Side-chain swaps in an antibody Fv directed at MobI(A/C)

The target is the conjugative transfer protein MobI(A/C) from Comamonas jiangduensis, or possibly one domain of it. The site spans an acid-rich helical face, the loop after it, neighbouring strands and a second loop. No experimental data underlie these structures or binding outcomes; all are predictions.

Target sequence: MLYHDRSSLLADLALRASTATSQLESILTLPYKQRGDFQEEVESSEFTKVINQLLEYEKCIIRLKAEALCTEYRNQLEEHYLENPHENKTFLYCHVRTKLNNVSIFWFKQRVIPKHKLKTDTSQSAFTQYIRKGTSDKYDLKFASRESVEVKALISYYEEKFAELRSRLTVIGKIKRSIAKTNKA

Starting Fv: VH: EVQLVESGGALVQPGRSLRLSCAASGFTFSDYVMHWVRQAPGKGLEWVSGIKSDGSTAGYADSVKGRFTISRDNAKNSLYLQVNSLRAEDTALYYCVKRDPFIMPDPDDDGGGVYWGQGTLVTVSS VL: DIVMTQFPLSLPVTPGEPASISCRSSQSLSDDDDPVLLDWYLQKPGQSPQLLIYLASIRASGVPDRFSGSGSGTDFTLKISRVEAEDVGVYYCMQSRVGYTFGQGTRLEIK

Predicted structure:
Amino acid sequence: MLYHDRSSLLADLALRASTATSQLESILTLPYKQRGDFQEEVESSEFTKVINQLLEYEKCIIRLKAEALCTEYRNQLEEHYLENPHENKTFLYCHVRTKLNNVSIFWFKQRVIPKHKLKTDTSQSAFTQYIRKGTSDKYDLKFASRESVEVKALISYYEEKFAELRSRLTVIGKIKRSIAKTNKA
Amino acid sequence: EVQLVESGGALVQPGRSLRLSCAASGFTFSDYVMHWVRQAPGKGLEWVSGIKSDGSTAGYADSVKGRFTISRDNAKNSLYLQVNSLRAEDTALYYCVKRDPFIMPDPDDDGGGVYWGQGTLVTVSS
Amino acid sequence: DIVMTQFPLSLPVTPGEPASISCRSSQSLSDDDDPVLLDWYLQKPGQSPQLLIYLASIRASGVPDRFSGSGSGTDFTLKISRVEAEDVGVYYCMQSRVGYTFGQGTRLEIK
């Protein structure tokens, strides 16, 4: 069922884009007087609908790729520790967060609350902490500086892939802001 | 729904060999490290072996090194354990295990998990 | 190898009462503010083990909040605030900091 829903979405987006283009081309074959029936609503509405659906499609693709990469990274860590059972294990992981149509790709660290700060003996002592990226599409890998050469290489490899995906998310954000300005006009 | 189903356990004499199998479903088998864990009758749990997702490089407990060989066939979603030169102390229920527990930052996201098959019994007696 | 030692080995409990199971490691499992790579498993009669707690203190999905884990260094504890009949079985701790080693198990029984 999920794959049917995605296939239907792809087909709908393609049809909407084709329909919008055909409508514009038909209008352009009309004499100027008859183009006055080309409503501002049709122009703005068709453009906004097509662009928004393409943006959602691209975000879905980015999310799928990012989630797969996060799983691969965890697997590669487990493989590394299977070969190196005496090496101290890292608690650095990656996570894809979705919030109100926004896709974000983070590094985080599993940490513990110091014993003297726990409220009760039954309190959970472990938590997660997102690692700050700043405004760049790519993390400064200082957060991994204490890891082994092999683990640093894994983190670097996956961060290169995440940075490319974040660059595409940045482009989507710029397009959405531009669409919002156009609709105000 | 992750499912792991072991097979191939039998009653055998010391010095013989068996091939244990585990059929996996409900997850992308080729993405994960897989493990064997055993439990002698009336005893506790013992990790036996683990294998990388591509079938290369494997880890073994000292008690089975040189006698047991772990392998996988990702096209068949299957994990194997070749158990050779069997001894009485190898008598156990052998579990196939997928282990990947960790905390997710978003409390609504599921973390990883640990999944066990029902086990296949190997009995080694003279 | 890190040896995991559990006590008690047998724990008879009256239903509704609390229970506490201890696990001790031969080497420290703690390092600064890193999580402790320690699991707790329950094996109910005739069943495969199931994960209760990981990272020493985090309940696995679907595990009731009457189960809690704590500890650091070499000493770890699983607590059950109010034992129910379904909690009967053998409890194992397992460390995954260096390889994988289980404790010998604690049998929880209703008396």
């Amino acid at each position: 069922m999920l794959y049917h829903d995605r296939s239907s979405l792809l087909a709908d987006l393609a049809l909407r884009a084709s329909t919008a283009t055909s409508q514009l081309e038909s209008i352009l074959t009309l004499p100027y007087k008859q183009r006055g029936d080309f409503q501002e609503e049709v122009e703005s509405s068709e453009f906004t609908k097509v662009i928004n659906q393409l943006l959602e499609y691209e975000k879905c693709i980015i999310r799928l790729k990012a989630e797969a990469l996060c799983t691969e990274y965890r697997n590669q860590l487990e493989e590394h520790y299977l070969e190196n059972p005496h090496e101290n294990k890292t608690f650095l992981y990656c996570h894809v967060r979705t919030k109100l149509n926004n896709v974000s790709i983070f590094w985080f660290k599993q940490r513990v609350i110091p014993k003297h700060k726990l409220k009760t003996d039954t309190s959970q002592s472990a938590f997660t902490q997102y690692i700050r990226k700043g405004t760049s599409d790519k993390y400064d890998l200082k957060f991994a500086s204490r890891e082994s050469v092999e683990v640093k290489a894994l983190i670097s490899y996956y961060e290169e892939k995440f940075a490319e995906l974040r660059s595409r998310l940045t482009v989507i954000g710029k397009i959405k802001r531009s669409i919002a300005k156009t609709n105000k006009a | 729904e992750v499912q792991l189903v072991e097979s191939g356990g039998a009653l055998v004499q010391p010095g013989r060999s068996l091939r244990l199998s585990c059929a996996a479903s409900g997850f992308t088998f080729s993405d994960y490290v897989m493990h064997w864990v055993r439990q002698a009758p009336g005893k506790g749990l013992e990790w036996v072996s683990g294998i990388k997702s591509d079938g290369s490089t494997a880890g073994y407990a000292d008690s089975v090194k040189g006698r047991f060989t772990i392998s996988r066939d990702n096209a068949k979603n299957s994990l194997y354990l070749q158990v050779n030169s069997l001894r009485a102390e190898d008598t156990a229920l052998y579990y196939c295990v997928k282990r990947d527990p960790f905390i997710m930052p978003d409390p609504d996201d599921d973390g990883g998990g640990v999944y066990w098959g029902q086990g296949t019994l190997v009995t080694v007696s003279s | 190898d890190i040896v995991m030692t559990q006590f008690p080995l047998s724990l008879p409990v009256t239903p509704g009462e609390p229970a506490s199971i201890s696990c001790r490691s031969s080497q420290s499992l703690s390092d600064d503010d890193d999580p402790v790579l320690l699991d707790w498993y329950l094996q109910k009669p005739g069943q495969s083990p199931q994960l209760l707690i990981y990272l020493a203190s985090i309940r696995a999905s679907g595990v009731p909040d009457r189960f809690s884990g704590s500890g650091s260094g070499t000493d770890f504890t699983l607590k059950i605030s109010r034992v129910e009949a379904e909690d009967v079985g053998v409890y194992y701790c397992m460390q995954s900091r260096v390889g994988y080693t289980f404790g010998q198990g604690t049998r929880l029984e209703i008396k």

Numbering is sequential along each chain, not by an antibody convention. Residues not marked heavy-chain or light-chain belong to the target. Each variant is built on and compared with the parent sequence, the best design up to that point.

The first variant combines heavy-chain Gly50Asp and Asp100Trp with light-chain Ser96Trp, and predicted affinity falls sharply. No reliable complex is modelled, so the new contacts are unknown. Removing the salt bridge from heavy-chain Asp100 to Arg74 and adding two bulky rings are plausible causes.

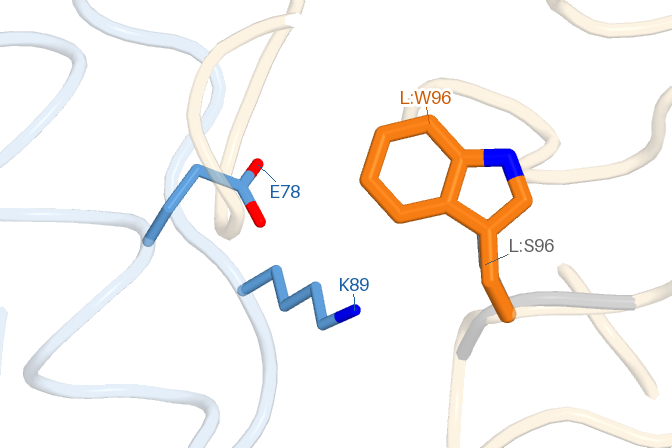
Light-chain Ser96Trp, laid onto the parent pose, with Glu78 and Lys89; close-ups show old side chains in gray, new ones in orange and target residues in blue. Each close-up shows one of several predicted models, with close polar atoms joined by dashes; the description keeps to bonds found in a majority of the models.

With light-chain Ile58Asn and Val98His, predicted affinity rises, and this variant becomes the parent sequence. In CDR-L3, valine only rests against His86, whereas histidine also hydrogen-bonds to the His86 backbone and to Asn88. Light-chain Gly99 gains a backbone bond to Pro85. This fit to a polar loop probably outweighs the packing on Gln124 and Ala126 lost with the isoleucine.

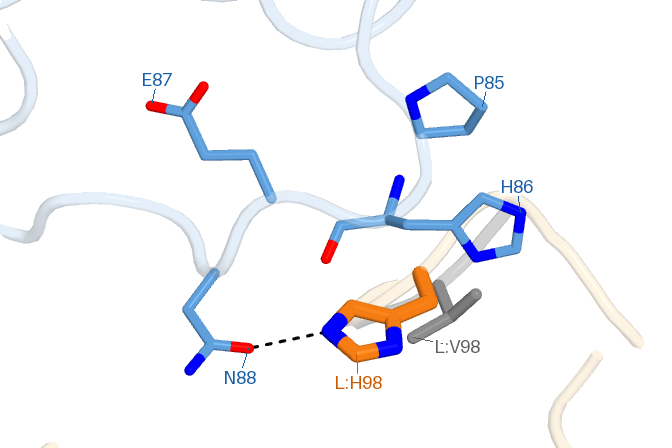
Light-chain Val98His with Pro85, His86, Glu87 and Asn88.

Heavy-chain Pro101Asn plus light-chain His98Asn underperforms in silico. The first swap gives up packing on Glu78. The second keeps contact with His86 but loses the bond to Asn88, suggesting that a smaller polar group does not fully replace the ring.

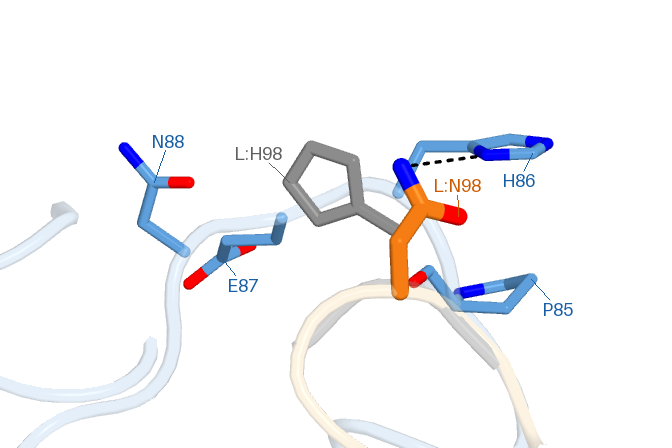
Light-chain His98Asn with Pro85, His86, Glu87 and Asn88.

Heavy-chain Met104Phe with light-chain Arg97Asn and His98Val is far inferior by the score. The phenylalanine packs on Gln110 and Ala126, but the methionine's backbone bond to Thr128 disappears. Both light-chain swaps lose hydrogen bonds to Asn88, and a new backbone bond to Lys89 apparently does not compensate.

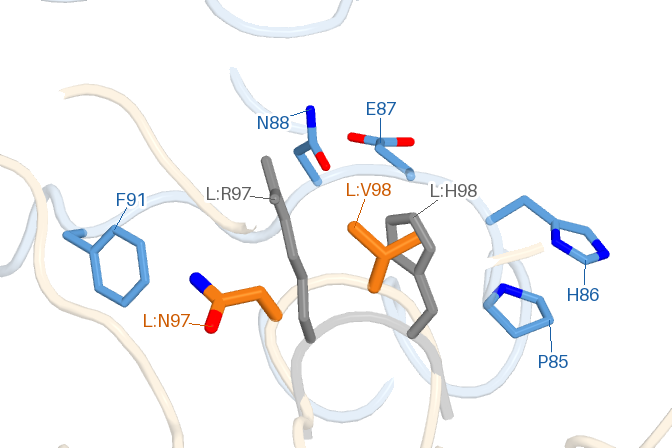
Light-chain His98Val and Arg97Asn with Pro85, His86, Glu87, Asn88 and Phe91.

Heavy-chain Ile51Thr and Thr57Pro with light-chain Arg97Ala leave predicted affinity about level, and are not kept. Heavy-chain position 51 only grazes Leu82 either way. The other swaps remove hydrogen bonds to Glu83 and Asn88, perhaps offset as light-chain His98 gains contacts with Pro85 and Asn88.

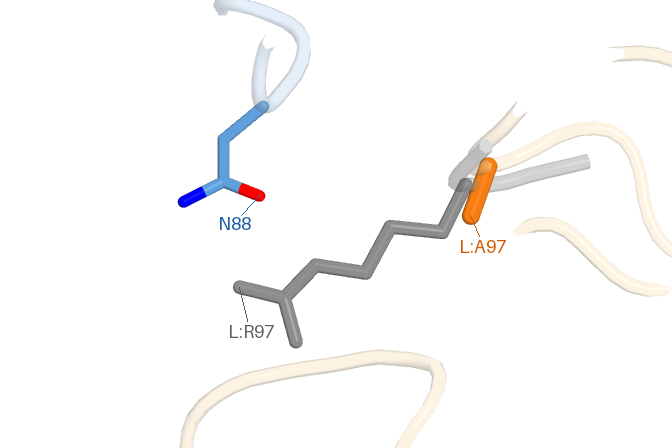
Light-chain Arg97Ala with Asn88.

Heavy-chain Asp31Ser and Phe102Leu with light-chain Asp32Tyr are predicted to boost binding, and all three enter the parent sequence. The serine keeps the backbone bond to Asn75 while removing a negative charge near the acidic helix. Neither residue at heavy-chain 102 makes much contact here. The tyrosine, replacing an unengaged aspartate, packs on Pro114 and hydrogen-bonds to Lys117, a possible source of the gain.

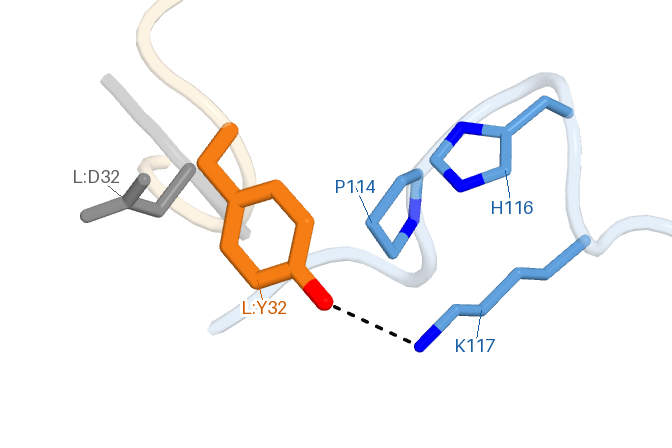
Light-chain Asp32Tyr with Pro114, His116 and Lys117.

A variant carrying heavy-chain Pro101Leu with light-chain Asp34Asn and Asn58Met outperforms in silico and becomes the parent sequence. The methionine restores nonpolar packing on Gln124 and Ala126, and the asparagine keeps the Phe91 contact without a charge. The leucine only brushes Arg74, where proline packed, but CDR-H3 resettles: heavy-chain Asp100 regains its Arg74 salt bridge and heavy-chain Leu102 meets Arg74 and Tyr93. No single swap can be credited.

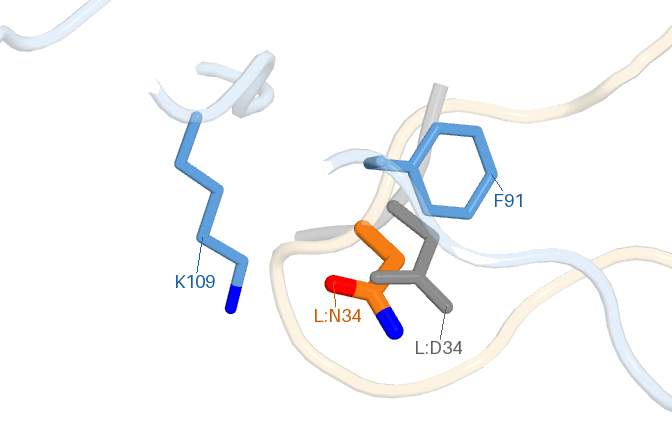
Light-chain Asp34Asn with Phe91 and Lys109.

Light-chain Arg59Asn and Ser96Tyr produce little change in predicted affinity and are set aside. The arginine's contacts with Gln124 vanish, while the tyrosine preserves the backbone bond to Lys89, showing that a ring can fit there. Arg74 switches its salt bridge from heavy-chain Asp100 to heavy-chain Asp110.

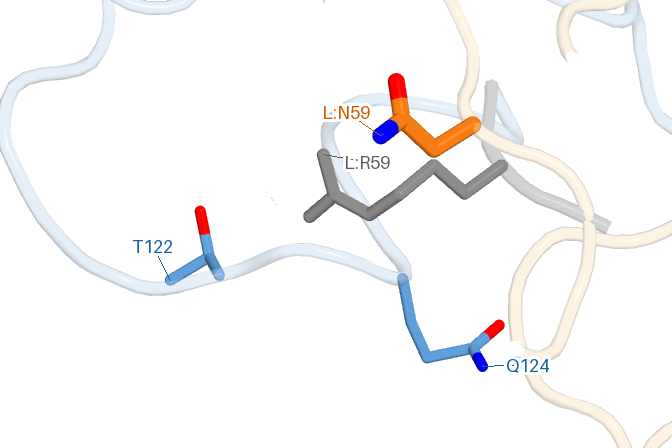
Light-chain Arg59Asn with Thr122 and Gln124.

For light-chain Pro35Tyr and Tyr100His, predicted affinity falls steeply. The new tyrosine retains the proline's packing on Phe91, Gln110 and Arg111 and adds Lys109, while light-chain position 100 remains marginal. These contacts do not explain the drop. Losing the rigid proline may unsettle nearby CDR-H3, where heavy-chain Ile103 loses its backbone bond to Gln110.

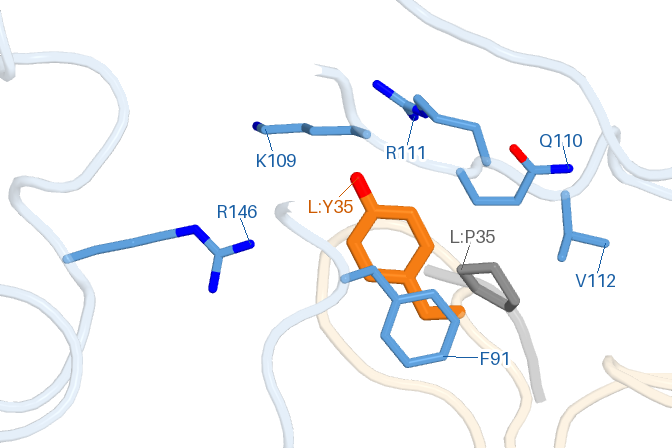
Light-chain Pro35Tyr with Phe91, Lys109, Gln110, Arg111, Val112 and Arg146.

Heavy-chain Gly111Asp with light-chain Leu37Met and Ser57Gly is predicted to diminish binding. The aspartate finds no steady partner, and the methionine packs on Lys89 and Phe91 as leucine does. The likelier cost is the serine's hydrogen bonding to Ser125, which is lost along with neighbouring CDR-L2 contacts on Gln124 and Ala126.

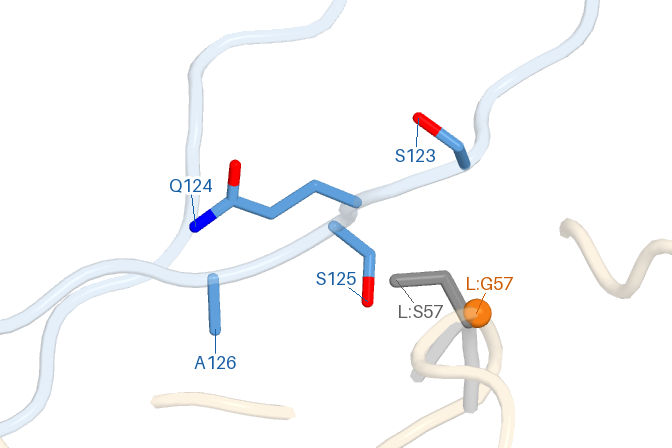
Light-chain Ser57Gly with Ser123, Gln124, Ser125 and Ala126.

Heavy-chain Gly50Leu, Ser53Phe and Thr57Gln together underperform badly in silico. The leucine packs on Leu82 and the glutamine hydrogen-bonds to Glu83, but the phenylalanine trades the serine's hydrogen bonds to Glu79 for packing on Asn75. Added bulk in CDR-H2 seems to shift the heavy chain on the helix.

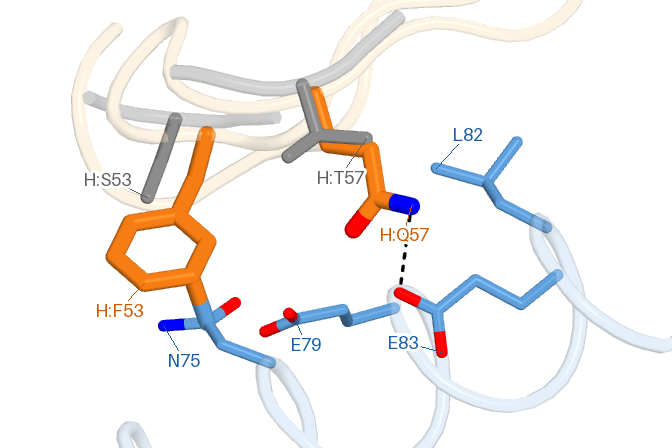
Heavy-chain Thr57Gln and Ser53Phe, with the parent laid onto the new pose, beside Asn75, Glu79, Leu82 and Glu83.

Heavy-chain Gly50Met and Pro105Lys with light-chain Arg59Gln are markedly inferior by the score, and yield no dependable complex. In the parent sequence, the proline nestles against His95, Phe108, Thr128 and Tyr130. A flexible, charged lysine is probably ill suited to that largely aromatic patch, though the other swaps may contribute.

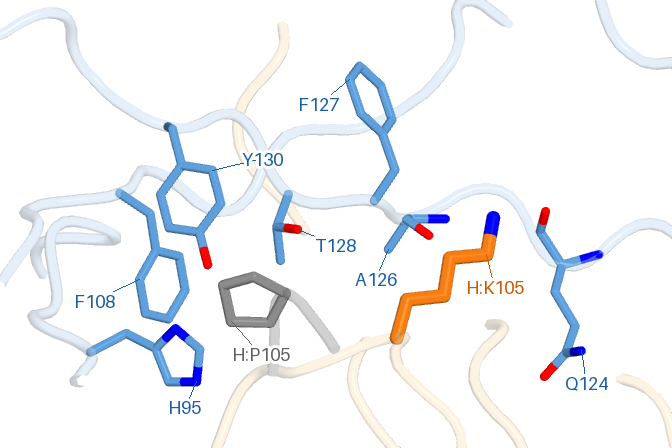
Heavy-chain Pro105Lys, laid onto the parent pose, with His95, Phe108, Gln124, Ala126, Phe127, Thr128 and Tyr130.

When heavy-chain Tyr32Glu and Ile51Val join light-chain Ser96Arg, predicted affinity falls. The valine stays peripheral, and the arginine keeps the backbone bond to Lys89. The glutamate replaces packing on Asn75 with a negative charge close to Glu78, making repulsion a likely factor.

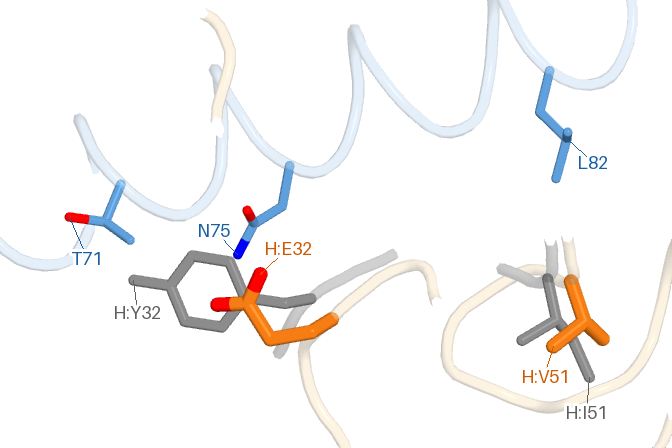
Heavy-chain Tyr32Glu and Ile51Val with Thr71, Asn75 and Leu82.

Heavy-chain Ser31Val, Gly50Lys and Lys52Leu form a variant that is inferior by the score. The new lysine forms a salt bridge with Glu78, but the old lysine's bridge to Glu83 and the serine's backbone bond to Asn75 are lost. Heavy-chain Val33 also leaves Glu78 and Glu79, so relocating the charge appears to disturb the fit.

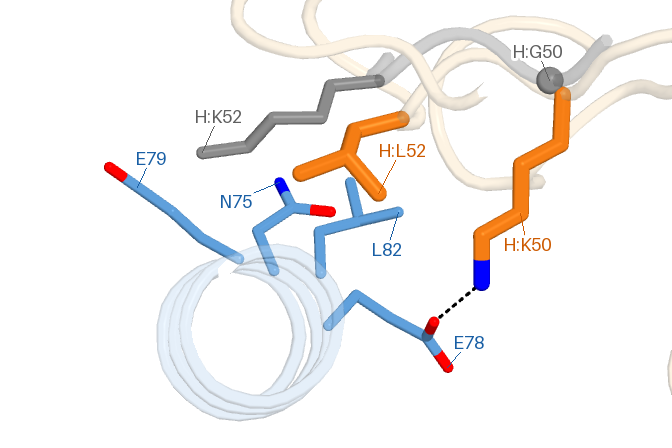
Heavy-chain Lys52Leu and Gly50Lys, with the parent laid onto the new pose, beside Asn75, Glu78, Glu79 and Leu82.

Light-chain Asn34Phe and His98Val are predicted to diminish binding. The phenylalanine adds Lys109 to the Phe91 contact, but valine cannot make the histidine's hydrogen bonds to His86 and Asn88. CDR-H3 also loses its salt bridge to Arg74 and backbone bond to Gln110.

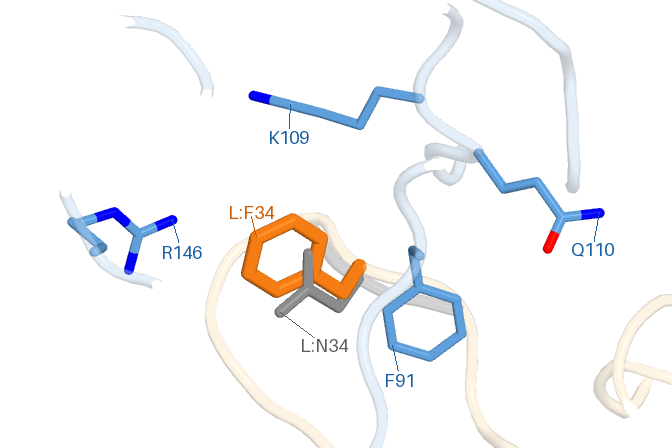
Light-chain Asn34Phe with Phe91, Lys109, Gln110 and Arg146.

Heavy-chain Ser31Asp with light-chain Asn34Asp and His98Val restores three starting residues, and predicted affinity falls sharply. The histidine's hydrogen bonds and the same CDR-H3 contacts disappear again. Both aspartates keep their predecessors' contacts, so the steeper drop may reflect added negative charge.

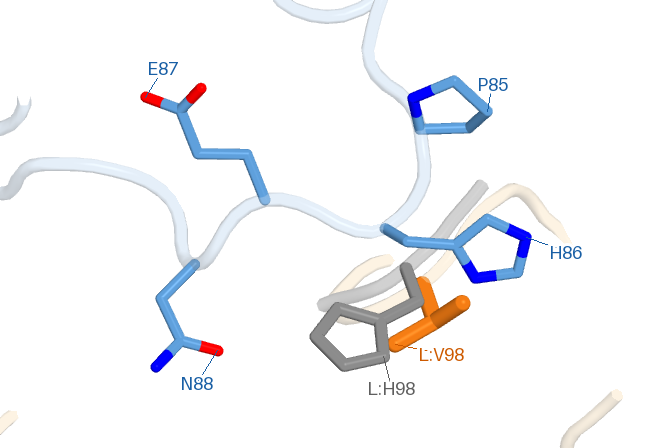
Light-chain His98Val with Pro85, His86, Glu87 and Asn88.

Heavy-chain Tyr32Phe with light-chain Ser57Asp and Gly99Asn is comparable by the score, so the parent sequence stands. The aromatic ring moves from Asn75 to Thr71, the aspartate maintains hydrogen bonding to Ser125, and the asparagine retains the backbone bond to Pro85. Each swap largely preserves its position's role.

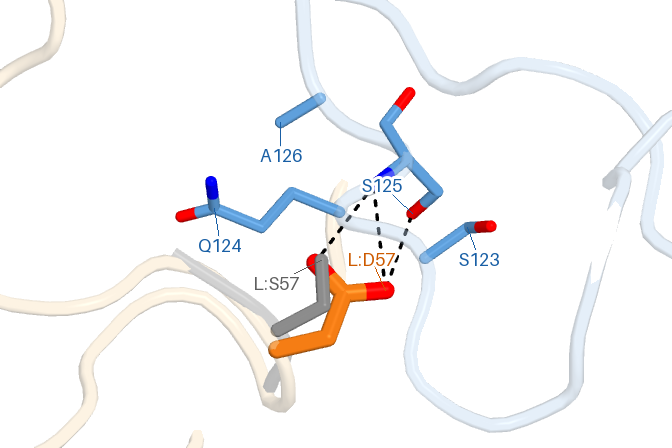
Light-chain Ser57Asp with Ser123, Gln124, Ser125 and Ala126.

The best design overall carries heavy-chain Asp31Ser, Pro101Leu and Phe102Leu, and light-chain Asp32Tyr, Asp34Asn, Ile58Met and Val98His. It far outperforms the starting Fv in silico, with a confidently modelled interface, although light-chain Tyr32 is no longer among the steady contacts.

Final Fv: VH: EVQLVESGGALVQPGRSLRLSCAASGFTFSSYVMHWVRQAPGKGLEWVSGIKSDGSTAGYADSVKGRFTISRDNAKNSLYLQVNSLRAEDTALYYCVKRDLLIMPDPDDDGGGVYWGQGTLVTVSS VL: DIVMTQFPLSLPVTPGEPASISCRSSQSLSDYDNPVLLDWYLQKPGQSPQLLIYLASMRASGVPDRFSGSGSGTDFTLKISRVEAEDVGVYYCMQSRHGYTFGQGTRLEIK

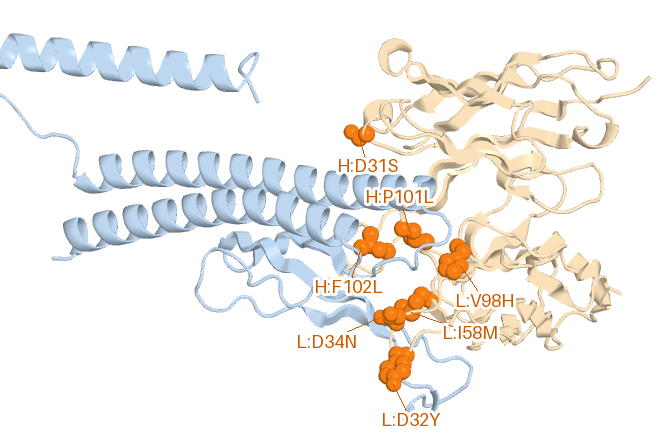
The whole final complex, with the target in pale blue, the binder in pale orange and side chains that differ from the start as orange spheres.

Because swaps are always tested in groups, the preferences of single positions are inferences. On the acidic helix, the predictions favor heavy-chain Lys52 paired with Glu83, a small hydrogen-bonding residue at heavy-chain 53 for Glu79, an aromatic at heavy-chain 32 and an acid in CDR-H3 for Arg74. They disfavor acids at heavy-chain 31 and 32, and every variant that replaces heavy-chain Gly50 fares worse.

On the strands, they favor nonpolar side chains at heavy-chain 102 to 105, with proline against His95, Phe108 and Tyr130. Around Phe91, light-chain Pro35 and a modest, neutral residue at light-chain 34 are preferred to large rings. The target's loops call for histidine at light-chain 98 to bond with His86 and Asn88, a hydrogen-bonding side chain at light-chain 57 for Ser125, and nonpolar packing from light-chain 58 on Gln124 and Ala126. Bulk that adds packing at the expense of these hydrogen bonds is best avoided.